Student: How does the starting design, a 90-residue minibinder, sit on Micromonospora type VII secretion protein EccB?

Target: MALVLLVVSGTGYAGLRTAYHHARDQRDLADLTRSSPWPQEQLLIPDGVPRAGTVGWLERGGLDIAYPLRTADGRAVPVLWRLRVPQPATGLPDGVDCDTPRLRTCTDLGGRGTLVVTHQTDNSDPSTALYRTDGGRVRAIEVQGPDAVEVDELIAALTRVHPPSDAELLDLLRHDGYQTDWS

Starting binder: MILAREESDSYIIELIQDDDDPDKYYVRIIFKKSGKVVDYPVKGMKDFSPREARLFIKGLNDFFAQFDESAIKGASNSFFTDIARMFKGR

Modelled complex:
């Protein structure tokens, strides 16, 4: 009953609501990035990721984003973008090796990265991935299914990147069902 | 048993726990135009809450709205498992 009745002018109420939403967004962002292996300013996402219908996850293993890669011929292809910690010996992400030709064919493209084709076996699905390592980060773009994307389009996807803004990161990581305090 | 279901203009997406093997799960996509039904086995669903299952299927529904049927049919089983993992722990 001793609820404080705040007599808030329209401007004052809008200011309080804006401050509340900002504080919530910062709390959510801190929560969603808590397990990241990198500080937020060192994250990278591909250019042109749509705001809606994109799914992302960030944790100790790195960043994953599922999004539609638009090819030059106008097709949308489902891909996984990954930011990962490279293995010291190979520069590739954990679980990716080039030592088993029956399973994977790896092609060195020099400074543009390593193309890795995973073949269909009883225990693996076919895929094509391009990995590029710089510093303590491996950028990856992985195409699922049988219809390959041209290598130049994979190279472009790994090249056209930017550090995400707070808003972009919240859109990627805070899915529709993520509850907010202010509804 | 259907654990979650979403419908769009082009398809229906369901998360199904197998009636005979309760440790077995798959995503069923029913393509309305062609009438085809495809099941994609998914791993790691055992500990999903009902909320996580609904969010996963809603997320898939929103994601696949951007693709035609052939692009969806070409997706690998591991793709669905990777996406499911993005909703675990919410």
């Amino acid at each position: 009953m001793a609820l404080v009745l705040l007599v808030v002018s329209g401007t004052g109420y809008a200011g309080l609501r804006t401050a509340y939403h900002h504080a919530r967004d910062q709390r959510d962002l801190a929560d969603l990035t808590r397990s990241s292996p990198w500080p937020q300013e060192q994250l990278l996402i591909p250019d042109g990721v749509p705001r809606a219908g994109t799914v992302g996850w960030l944790e100790r293993g790195g960043l994953d984003i599922a999004y539609p890669l638009r090819t030059a011929d106008g097709r949308a292809v489902p891909v996984l973008w990954r930011l990962r910690v490279p293995q010291p010996a190979t520069g590739l992400p954990d679980g990716v090796d080039c030592d088993t030709p029956r399973l994977r064919t790896c092609t060195d493209l020099g400074g543009r990265g390593t193309l890795v084709v995973t073949h269909q076996t009883d225990n693996s699905d076919p895929s094509t991935a391009l990995y590029r390592t710089d510093g303590g980060r491996v950028r990856a773009i992985e195409v699922q299914g049988p219809d390959a994307v041209e290598v130049d389009e994979l190279i472009a996807a790994l090249t056209r990147v930017h550090p995400p803004s707070d808003a972009e990161l919240l859109d990627l990581l805070r899915h529709d069902g993520y509850q907010t305090d202010w509804s | 048993m259907i654990l979650a279901r979403e419908e769009s203009d082009s398809y229906i997406i369901e998360l199904i726990q197998d009636d005979d093997d309760p440790d077995k799960y798959y995503v069923r996509i029913i393509f309305k135009k062609s009438g085809k039904v495809v099941d994609y086995p998914v791993k790691g669903m055992k500990d999903f809450s009902p909320r996580e299952a609904r969010l996963f299927i809603k997320g898939l529904n929103d994601f696949f709205a951007q693709f035609d049927e052939s692009a969806i049919k070409g997706a690998s089983n591991s793709f669905f498992t990777d996406i499911a993992r993005m909703f675990k722990g919410r």

Tutor: All structures and outcomes here are computed predictions, not measurements. Binder F63, in helix 1, and nearby F67 rest on target strands around P68 and P78. Binder residues 76 to 79, entering helix 3, meet target D125 and Q144. Further along, binder M86, F87 and R90 cover target V55, W57 and H175. This is our first baseline.

Student: Is complex formation favoured by S to D at position 78 with F to W at 79?

Tutor: Disfavoured, in the prediction, so the baseline stays. Binder position 78 loses its backbone hydrogen bond to target D125, perhaps because the two aspartates repel. The tryptophan reaches target P78 and V79, but the pose shifts and helix 1 releases target D176 and G177. Either mutation could be responsible.

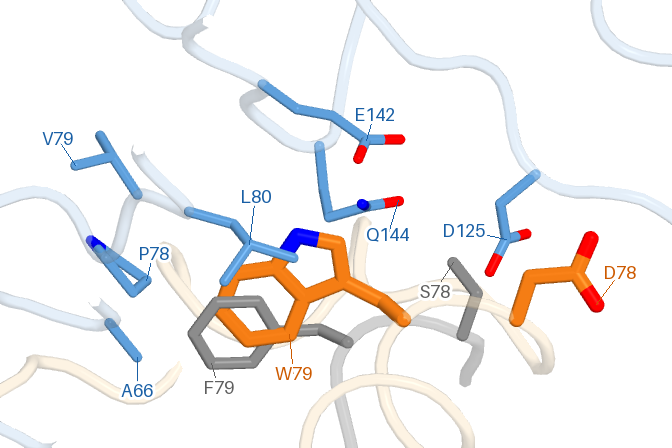
S78D and F79W near target L80, D125 and Q144, with old side chains gray, new ones orange and target residues blue. Dashes in these pictures mark polar contacts in a single prediction; a bond that most other predictions lack is treated as absent in the text.

Student: Does M to V at position 86 with R to F at 90 compromise recognition?

Tutor: Yes, predicted recognition suffers badly. The shorter valine in helix 3 loses target G56 and D64. The terminal phenylalanine stays against target H175 but cannot reproduce arginine's hydrogen bonds to it and the L173 backbone. The pose shifts again, and neither mutation is kept.

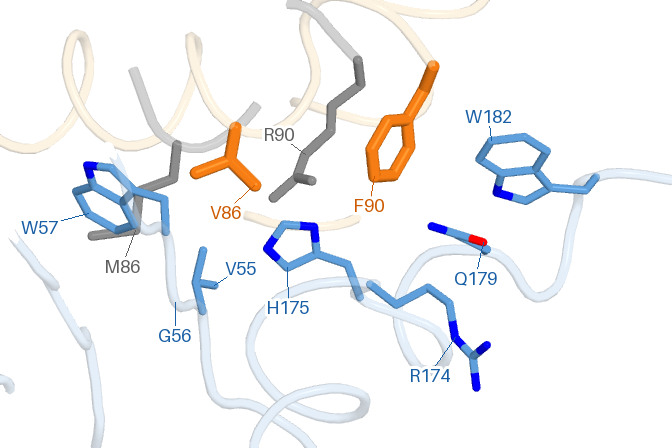
M86V and R90F near target V55, W57 and H175.

Student: Is G to S at position 74 with M to V at 86 an improvement or a regression?

Tutor: A predicted regression. Binder G74, in helix 2, shares a backbone hydrogen bond with target G145, whereas serine only grazes that loop. Valine again misses target G56 and D64. Methionine's reach may matter, though this mutation never appears alone.

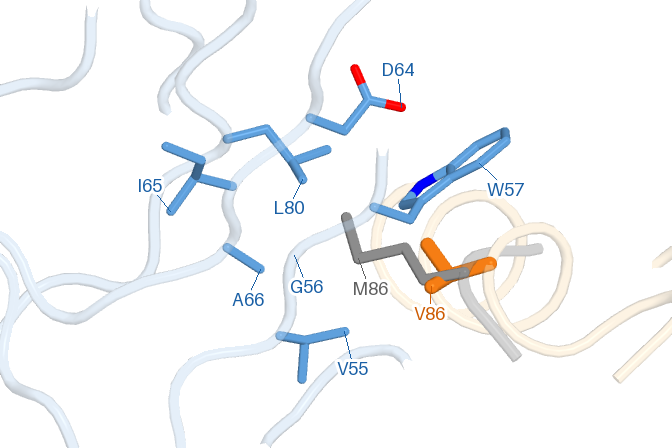
M86V near target V55, G56, W57 and D64.

Student: Does S to E at position 70 with D to S at 82 make the binder stickier?

Tutor: Yes, it is predicted to be stickier, and this candidate becomes the baseline. Binder position 70, in helix 2, has no lasting contact either way. In helix 3, position 82 trades a salt bridge with target R82 for a hydrogen bond. A small neutral group may fit better there, but the contacts don't clearly explain the gain.

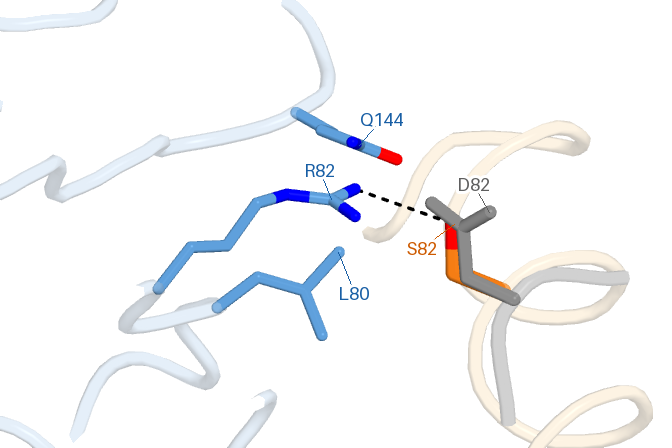
D82S near target L80, R82 and Q144.

Student: Which binds more tightly, the baseline or a candidate with R to F at position 51 and K to Y at 58?

Tutor: The baseline, by a wide predicted margin. Both new rings in helix 1 reach target W182, but binder K58's salt bridge to target D176 disappears. The added aromatic contact apparently cannot replace what the charged residues supply.

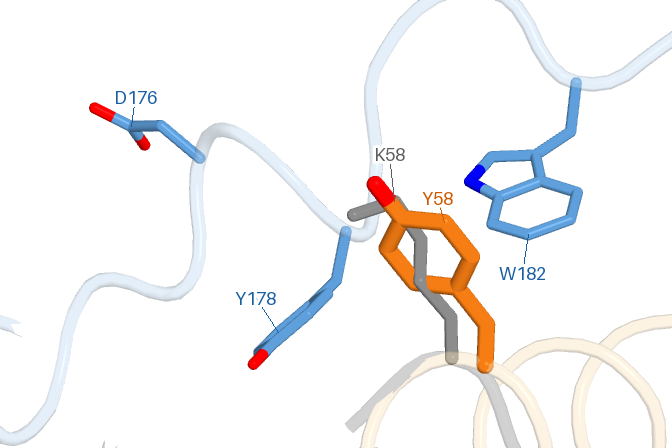
K58Y near target D176, Y178 and W182.

Student: Do F to V at position 63 and R to E at 85 favour complex formation?

Tutor: They strongly disfavour it in the prediction, which yields no reliable placement, so new contacts can't be read. Binder R85 only skims target W57, while F63 lies against target A66, Y67 and P78. Losing that ring is a plausible cause, although the charge reversal may contribute.

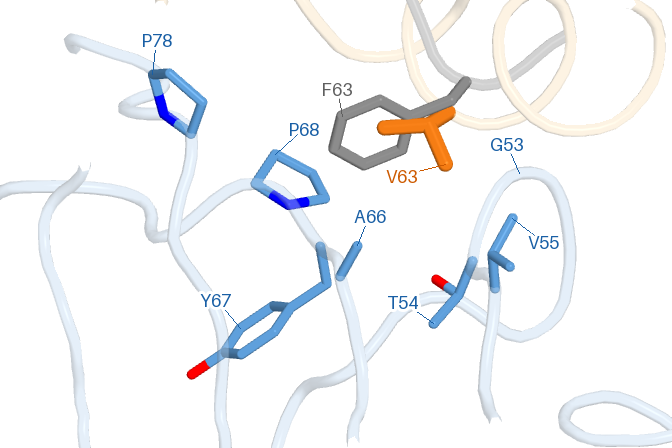
F63V near target A66, Y67 and P78.

Student: Is recognition compromised by D to E at position 62 with F to I at 80?

Tutor: No, predicted recognition improves, and both mutations join the baseline. Either acid at binder position 62 just brushes target G53, and position 80, in helix 3, has no persistent target contact. Binder Q66 gains contact with target G53. A subtle settling of the helices is possible, but the cause is unclear.

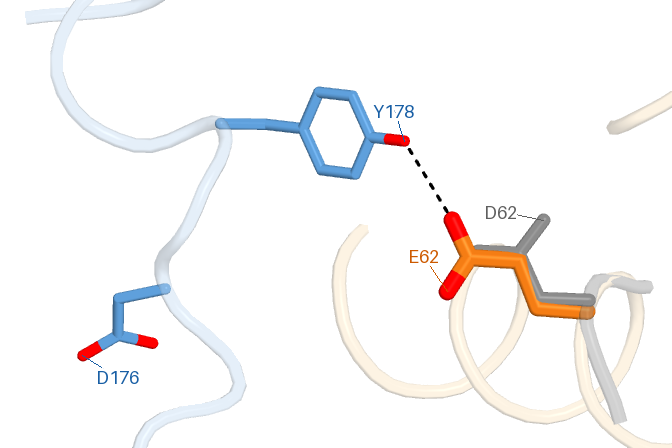
D62E near target D176 and Y178.

Student: Does E to F at position 62 with R to L at 90 improve on that baseline?

Tutor: No, it is a predicted regression. Binder F62 gains contact with target A52, G177 and Y178. However, L90 retains only target H175, losing W57 and all of arginine's hydrogen bonds. That loss probably outweighs the new hydrophobic contact.

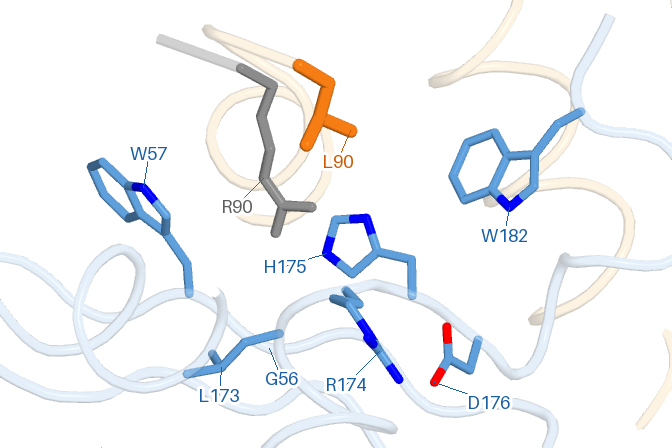
R90L near target G56, W57, L173 and H175.

Student: Is the binder stickier with S to D at position 10 and M to I at 45?

Tutor: No, about equally sticky as modelled. Both sit in binder loops that don't engage the target before or after. The baseline stays.

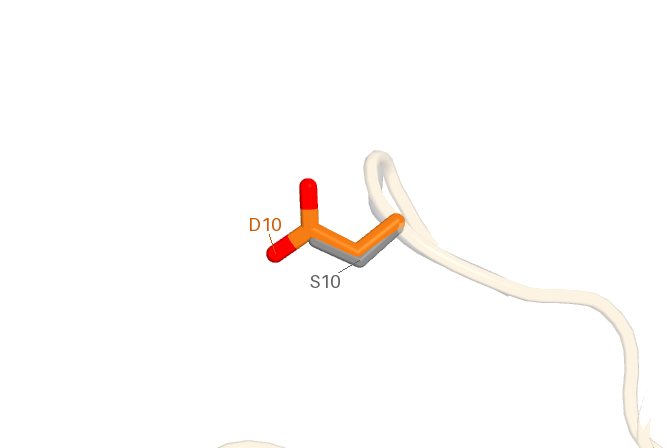
S10D, with no target residue close enough to draw.

Student: Compare the baseline with S to K at position 76 plus F to S at 87. Which holds tighter?

Tutor: The baseline is expected to hold far tighter. Lysine remains beside target D125 but loses the loop serine's hydrogen bond to target Q144. Binder S87 gives up target V55 and H175, presumably being too small and polar to replace the ring. Two patches change together, so blame can't be divided.

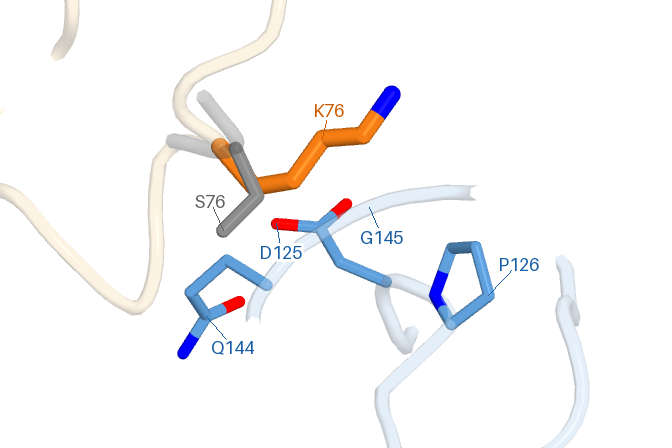
S76K near target D125 and Q144.

Student: Is complex formation favoured or disfavoured by I to V at position 29 with I to Y at 30?

Tutor: Neither; predicted formation is essentially unaffected. These positions in the binder's third strand stay off the interface, and the mutations aren't carried forward.

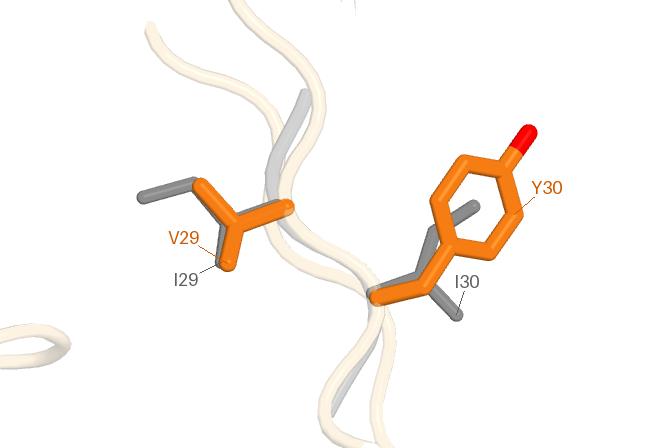
I29V and I30Y, with no target residue close enough to draw.

Student: Do F to Y at position 63 and F to L at 87 compromise recognition?

Tutor: Yes, severely, according to the prediction. Binder Y63 keeps phenylalanine's target neighbours, while L87 holds target V55 but loses H175. Burying a hydroxyl may be costly, or leucine may cover too little surface. Even conservative-looking pairs can be disruptive.

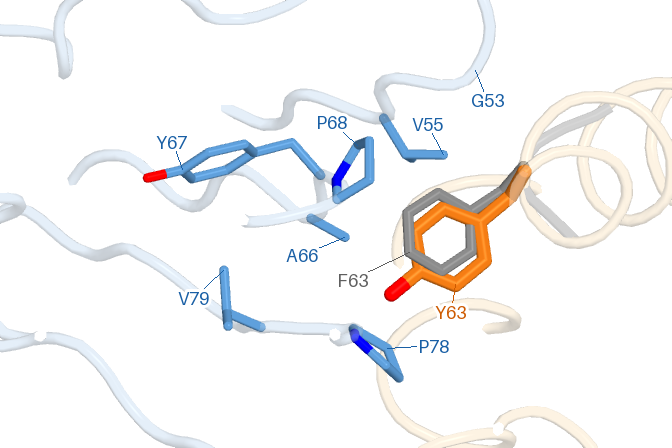
F63Y near target A66, Y67 and P78.

Student: Is K to R at position 24 with Y to F at 25 an improvement or a regression?

Tutor: Neither; its computed binding is on par, so the baseline stands. These binder residues, where a loop enters strand 3, make no sustained target contact in either form.

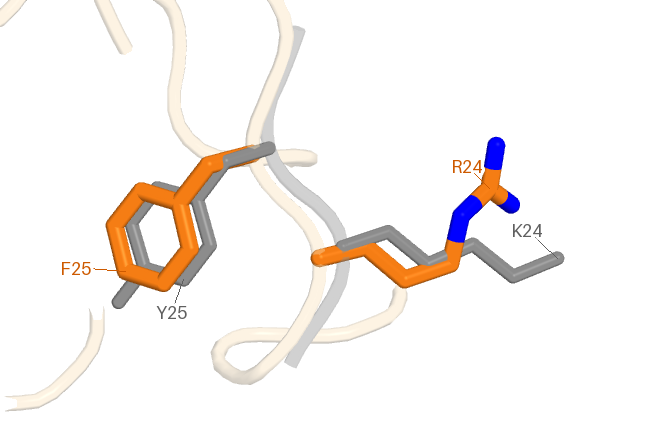
K24R and Y25F, with no target residue close enough to draw.

Student: Do R to K at position 51 and F to M at 63 make it stickier?

Tutor: No, it is predicted to be much less sticky. Binder position 51 loses only a glancing contact with target D176. Methionine leaves target Y67 and P78 for G53 and V55, and binder Q66 loses its hydrogen bond to target G53. This again suggests that the flat ring matters.

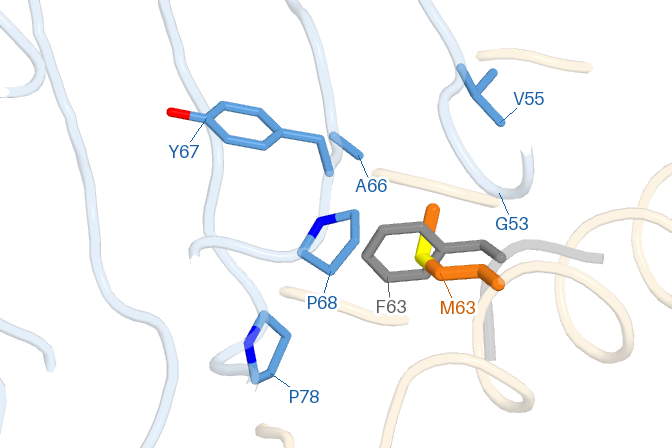
F63M near target G53, V55, A66 and P78.

Student: Which binds more tightly, the baseline or A to K at position 71 with R to P at 90?

Tutor: The baseline, by a large computed margin. The lysine in helix 2 approaches target R75, which likely repels it. Proline loses binder R90's hold on target G56, W57, L173 and H175.

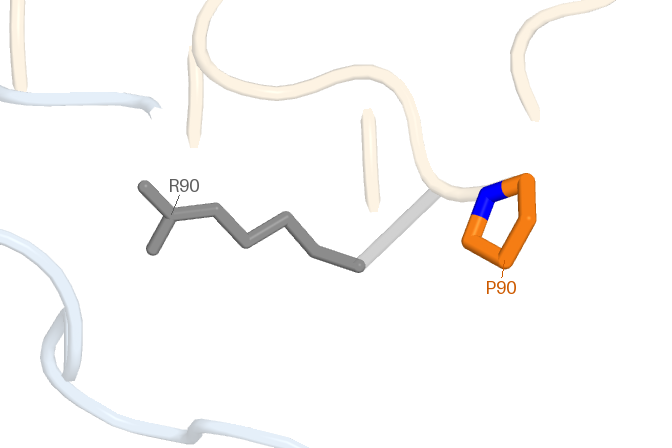
R90P, with the old binder laid onto the new pose and no target residue close enough to draw.

Student: Which design is best overall?

Tutor: The one carrying D to E at position 62, S to E at 70, F to I at 80 and D to S at 82. Its predicted binding is far better than the starting design's, with a confidently modelled interface.

Final binder: MILAREESDSYIIELIQDDDDPDKYYVRIIFKKSGKVVDYPVKGMKDFSPREARLFIKGLNEFFAQFDEEAIKGASNSFITSIARMFKGR

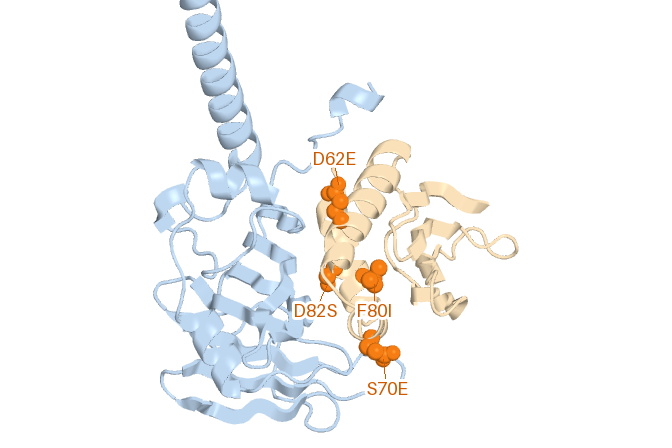
The final complex, with the target pale blue, the binder pale orange and side chains that differ from the start as orange spheres.

Student: What does this target want from a binder?

Tutor: The mutations come in pairs, so individual roles are inferred. The predictions favour phenylalanine at binder positions 63 and 87, methionine's long hydrophobic chain at 86, and arginine's hydrogen bonding at 90. They also favour small polar serines at 76 and 78, facing target D125 and Q144, and at 82, beside target L80. Binder F67, F79 and I83 add hydrophobic contact with the target's strands, while Q66 bonds to its backbone.

They disfavour shrinking or reshaping the hydrophobic anchors, placing like charges beside target D125 or R75, and trading hydrogen bonds or salt bridges for extra greasy contact.